User: The target is ferrous iron transport protein A from Pseudomonadaceae.

Target sequence: MQIHEGECRVGDVLSLNILEGKASNELMHLLLTHGIEIEVVSILGDTVKLVVRAPQKMLIVEELAALP

Starting nanobody, numbered sequentially: QVQLVESGGGLVQAGGSLRLSCAASGRTSSINVMGWYRQAPGKQRELVAAISIRGSTSYGDFVKGRFTISRGNAKNTVYLQMNSLSVEDTAVYYCAAGASPDGRRPIIGGLEMDYWGQGTQVTVSS

The two are predicted to dock like this:
């Protein structure tokens, strides 16, 4: 399992993906026993602080609404 | 095209602390995530900590708040502060870095990093 901490604003996307060829019995077992948890830690103005708990082999991608 | 150099490993007693450092050199402008993996003998390599250019972090759940990753902006350097070490933390610790050609998508966990250091041994004695 991994614990990801990040901040999001309206229009941002947080994607959780399984890459081609990375689906494994271990990954499926973790999904069946623990799932994916997304915790809203705080909301301050237009910013949401999130904590995501997911299998280590799952890809977490942050996409901002406006390209920096 | 990117070289990663780890430092700060060594022998420490249980309950002690270490600080690992990793410096990236070469064509570093495309690096958007850096972090640390570890591997103990007979175990799979596992994520310890990663930090994106945006400051978002990921930790292995075994870290349980004991380790903190941080990044030095001007030096392409990451640090891993390791506190409350136990014998189970004994492993080779590898610095790793990932690059994205488009720069928009920090990749944390689940994907092998593009660049790897040679590793530094951390040994925790009881």

Reply: All structures and binding outcomes here are computer predictions, not measurements.

User: Does binding get worse or better with the nanobody mutations R104S and G110A?

Reply: Most likely neither, by prediction, so the starting design stays as the parent. In CDR3, position 104 loses its faint contact with target E62 and L67, while A110 gains a backbone hydrogen bond with target Q56 and rests against K57, to no net benefit.

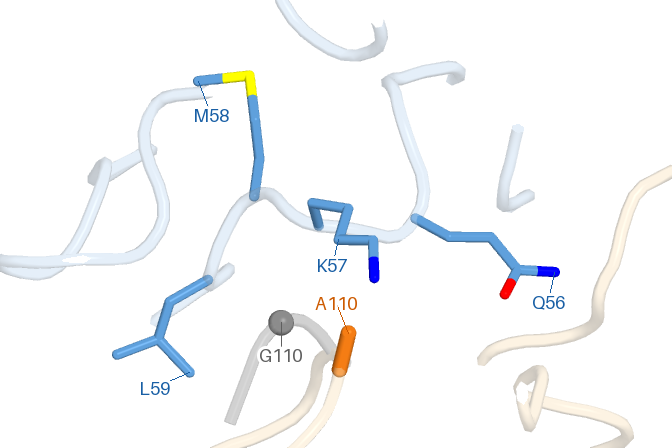
G110A is shown with target Q56, K57, M58 and L59, the old residue in gray, the new in orange and the target's in blue. The close-ups each come from a single predicted structure, whose polar contacts are dashed; a bond that most other predictions lack is treated as absent in the text.

User: How do T57L and G109Q change binding?

Reply: They leave predicted binding about as it is, and neither is kept. CDR2 position 57 retains its backbone bond with target E5 but loses the one to H4. Q109 settles against target Q2, while binder R105, I107 and I108 lose contacts with target E63, L59 and I60, respectively.

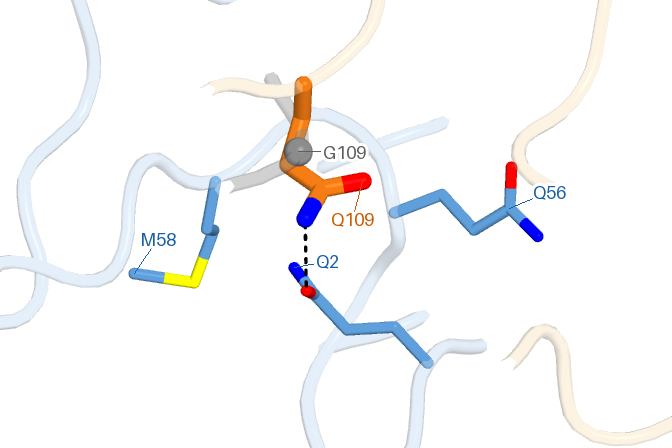
G109Q is shown with target Q2, Q56 and M58.

User: Does R104Y weaken or strengthen the association?

Reply: It is predicted to weaken it, so the parent stays. Binder R104 only grazes target E62 and L67, and the mutant cannot be placed reliably, so the contacts offer no explanation.

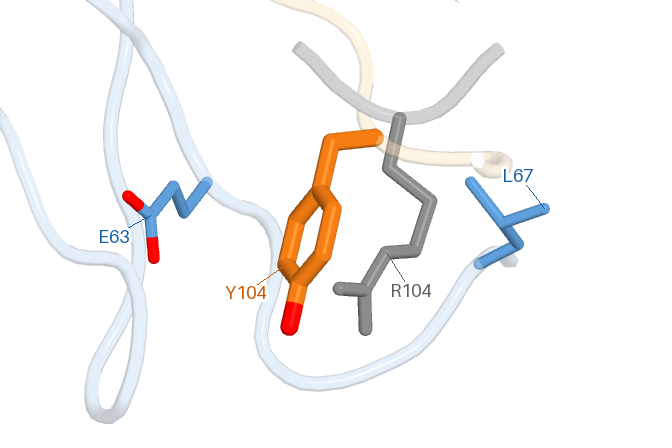
R104Y is shown with target E63 and L67.

User: Would ordering Y59W with R105L give me a better binder?

Reply: Yes, a better predicted binder, which becomes the parent. In CDR2, W59 keeps the backbone bond with target I3. L105 lies against target E62 and L64 instead of V61 and E63, and binder R104 takes over the salt bridge to E63. Binder D61 loses its packing against target I3. This mutant alone cannot tell us which mutation helps.

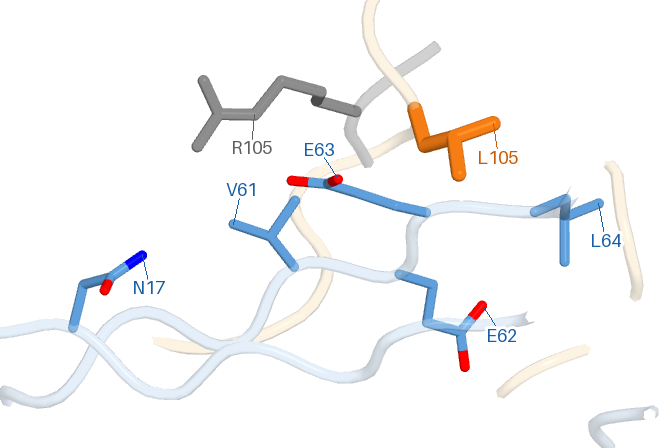
R105L is shown with target V61, E62, E63 and L64.

User: Is binding worse or better with S58R and P106S?

Reply: Far worse, the prediction suggests, and both are dropped. Binder S58 fits against target H4 and hydrogen-bonds to it, whereas P106 only brushes target I60 to E62. The mutant has no dependable placement. Arginine may be too large beside H4, or losing proline may loosen CDR3.

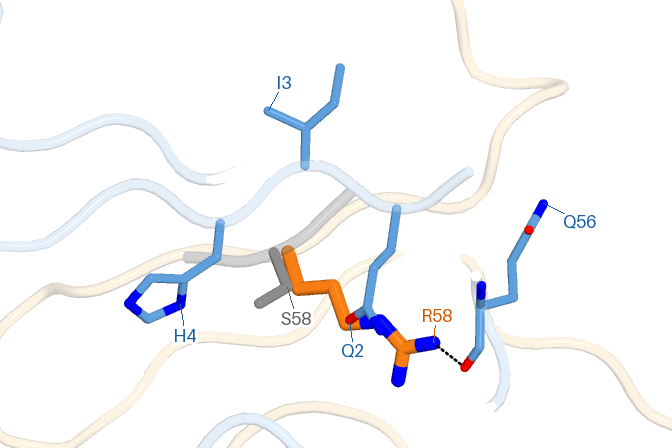
S58R is shown with target Q2, I3, H4 and Q56.

User: Briefly, what do R54K and S56R do to binding?

Reply: They are expected to erode it, so the parent stands. Its R54 forms a salt bridge with target E62, bonds to the E7 backbone and leans on L64, while its S56 hydrogen-bonds to E62. The mutant's position is uncertain, but either mutation could disturb this arrangement.

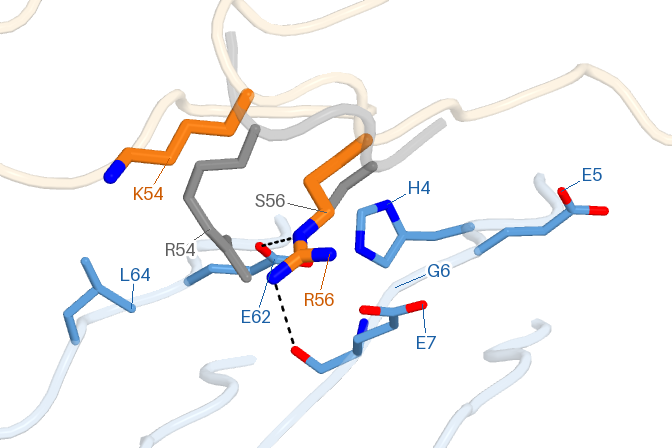
R54K and S56R are shown with target H4 to E7, E62 and L64.

User: Does L105R strengthen or weaken the association?

Reply: It strengthens the modelled association greatly, giving a new parent. Position 105 moves from target E62 and L64 to E63, whose negative charge plausibly suits arginine. Binder R104 trades its salt bridge for a backbone bond with target L64. Binder I108 now packs against target I60, and G109 pairs with that residue's backbone.

Because this restores R105, only Y59W separates the new parent from the start, so tryptophan earns the credit for the gain over that design. Its unchanged bond with target I3 does not explain why.

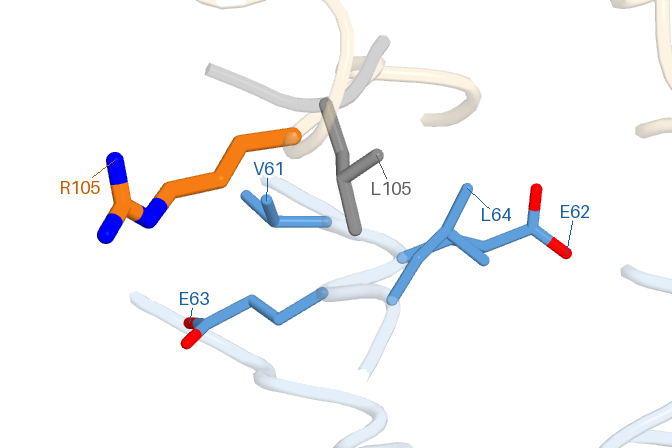
L105R is shown with target V61, E62, E63 and L64.

User: Would L111V be a better binder than I have now?

Reply: No, it is predicted to be far worse, and L111 stays. This CDR3 leucine lies against target Q56 and K57, whereas valine only skims K22, and the backbone bond from binder G109 to target I60 disappears. The shorter side chain probably lacks the reach to anchor this part of the loop.

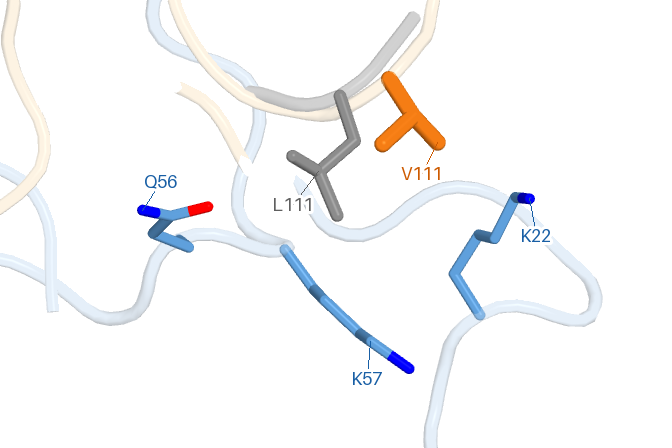
L111V is shown with target K22, Q56 and K57.

User: Does binding get better or worse with G109P?

Reply: Much worse, by prediction, so glycine stays. Proline touches target L59 but loses the backbone bond with I60. Binder R104 also loses its bond with target L64, and P106 and I108 their packing against target E62. Proline has no amide hydrogen and restricts the backbone, which likely disrupts pairing along the target strand.

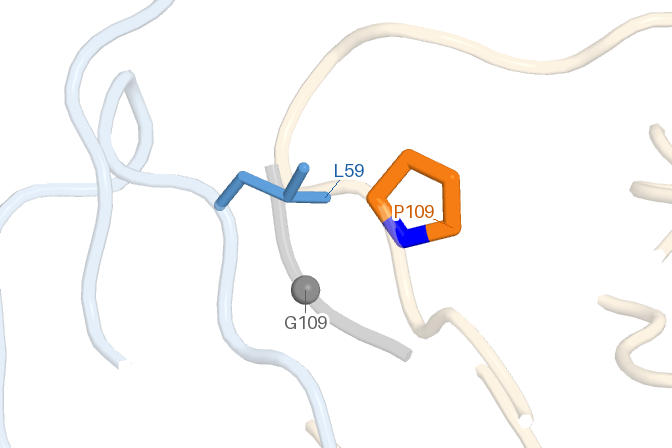
G109P is shown with target L59, the parent laid onto the mutant's pose.

User: How does the R105H and G109N mutant change binding?

Reply: It sharply erodes predicted binding and is set aside. H105 leaves target E63 for L64 and the E62 backbone. N109 bonds to the backbone of target Q56 and K57 instead of I60. Binder R104 and P106 lose their backbone bonds, and I107 shifts from target L59 to H4. The loop seems to slip out of alignment, though either mutation could be responsible.

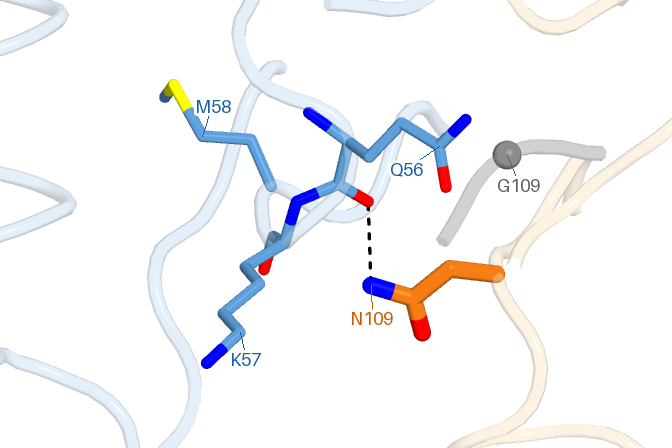
G109N is shown with target Q56, K57 and M58, the parent laid onto the mutant's pose.

User: Does P106I weaken or strengthen the association?

Reply: It strengthens the computed association and joins the parent. Isoleucine keeps proline's backbone bond with target E62, though not its packing there. Binder I107 gains contact with target V61, while R105 loses contact with target E63. Removing the proline ring may let the neighbouring I107 settle onto the strand's hydrophobic side chains.

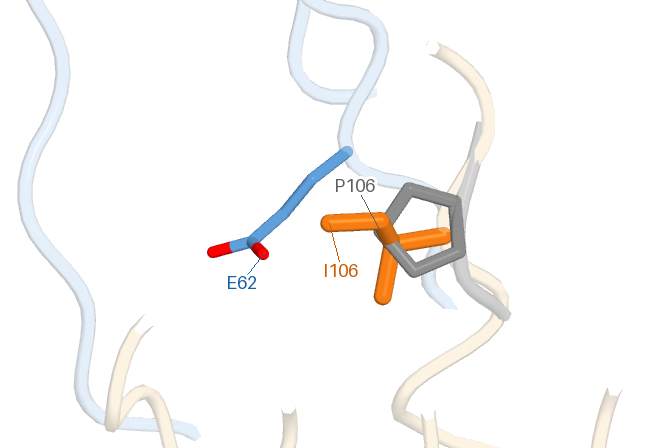
P106I is shown with target E62.

User: Would ordering S56K with E112M improve my binder?

Reply: No, a far worse binder is expected, so neither is kept. K56 exchanges the hydrogen bond to target E62 for a salt bridge with E7. M112 still lies against target L19 and L59 but cannot form the salt bridge with K22. Binder I108 and G109 also lose contacts with target I60. The new contacts apparently fail to replace the old ones.

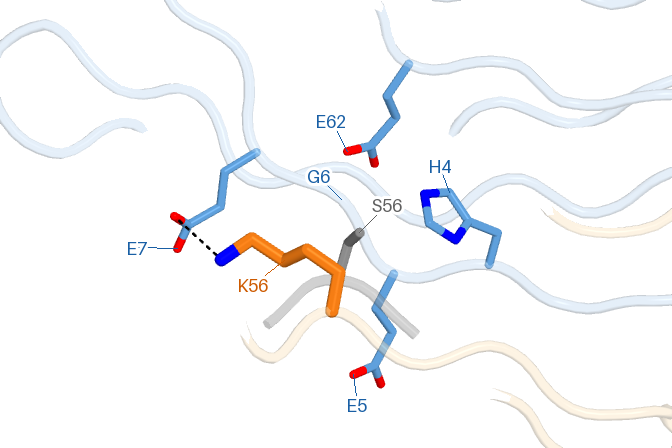
S56K is shown with target H4 to E7 and E62.

User: Is binding better or worse with S52T?

Reply: Worse, according to the prediction, and S52 stays. Either residue at this CDR2 position only grazes target E62, yet binder I108 loses its packing against target H4, I60 and E62. The added methyl group may nudge CDR3, outweighing gains such as a salt bridge from binder R54 to target D12.

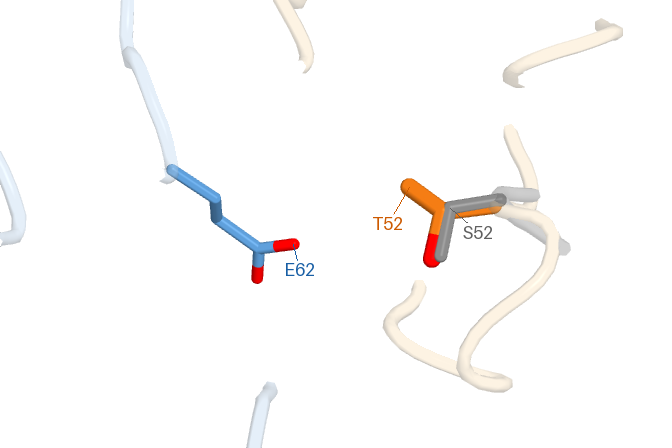
S52T is shown with target E62.

User: What do R104N and I106K do to binding?

Reply: They erode modelled binding severely, so the parent stands. Both positions keep their backbone bonds, with target L64 and E62. However, position 104 loses contact with target L67, and binder I107 with target V61, although R105 regains target E63. Lost nonpolar packing may be the cost, but the two mutations cannot be separated.

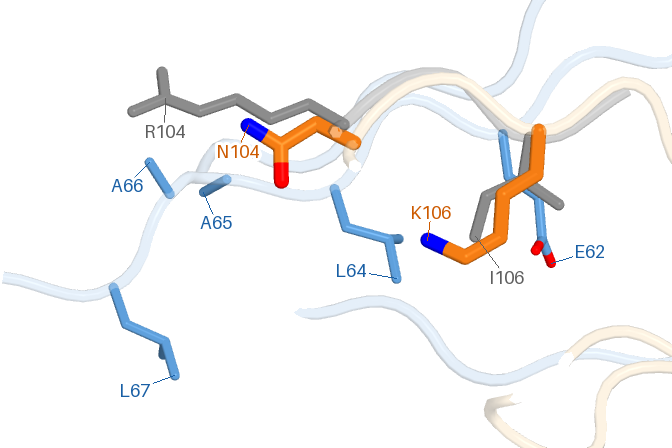
R104N and I106K are shown with target E62 and L64 to L67.

User: Do S56R and E112R strengthen or weaken the association?

Reply: They are predicted to weaken it greatly and are dropped. No reliable bound structure emerges. In the parent, S56 bonds to target E62 and E112 pairs with target K22, so R56 may crowd its site and R112 may be repelled by the lysine.

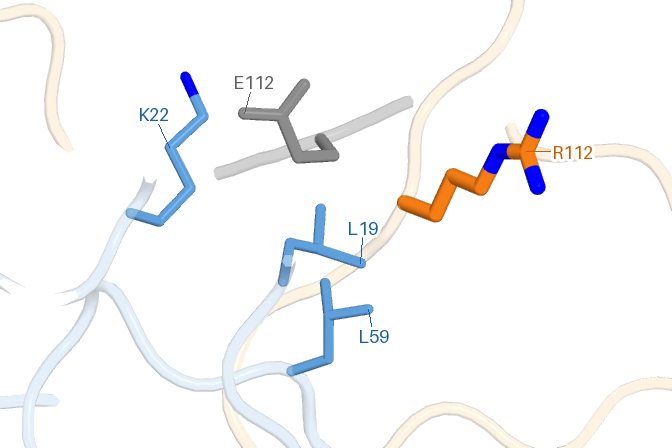
E112R is shown with target L19, K22 and L59, the mutant laid onto the parent's pose.

User: Would L111Y give me a better binder?

Reply: No, a worse one by prediction, so leucine stays. Tyrosine keeps contact with target K57 but not Q56. Binder Q44 gains a hydrogen bond to K57, but E112 loses its salt bridge with target K22, perhaps displaced by the bulky ring next to it.

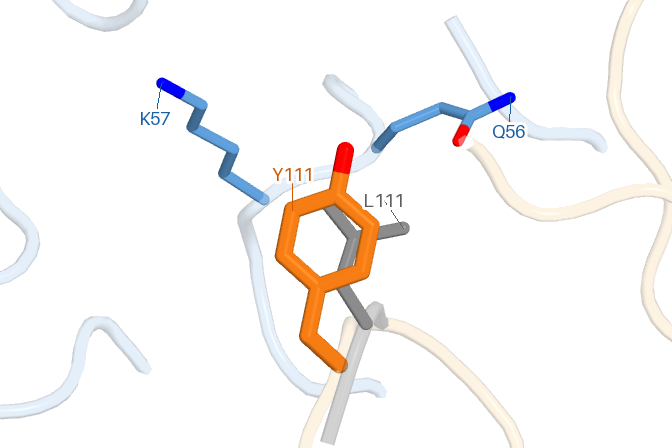
L111Y is shown with target Q56 and K57.

User: Which design is best overall?

Reply: The one carrying Y59W and P106I, which has a confidently modelled interface and is predicted to bind far better than the start.

Final sequence: QVQLVESGGGLVQAGGSLRLSCAASGRTSSINVMGWYRQAPGKQRELVAAISIRGSTSWGDFVKGRFTISRGNAKNTVYLQMNSLSVEDTAVYYCAAGASPDGRRIIIGGLEMDYWGQGTQVTVSS

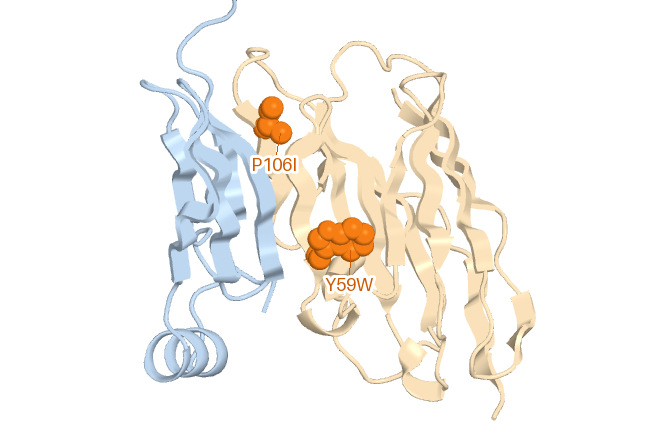
The whole complex shows the target in pale blue and the binder in pale orange, with W59 and I106 as orange spheres.

User: What does this target want from a binder?

Reply: The predictions favor backbone pairing along two target segments: binder T57 and W59 with target E5 and I3, and CDR3 with target M58 to L64. In CDR2, they favor tryptophan at 59 and keeping R54 and the small serines at 52, 56 and 58, near target E62 and H4.

In CDR3, they favor arginines at 104 and 105, isoleucines at 106 to 108 along the target strand, and glycine at 109. Leucine at 111 suits target Q56 and K57, and glutamate at 112 complements target K22.

They disfavor threonine at binder position 52, tyrosine at 104, leucine at 105, proline at 109, and valine or tyrosine at 111. Long basic side chains at 56, 58 or 106 and loss of the acid at 112 also look unfavorable, though that evidence comes only from paired mutations.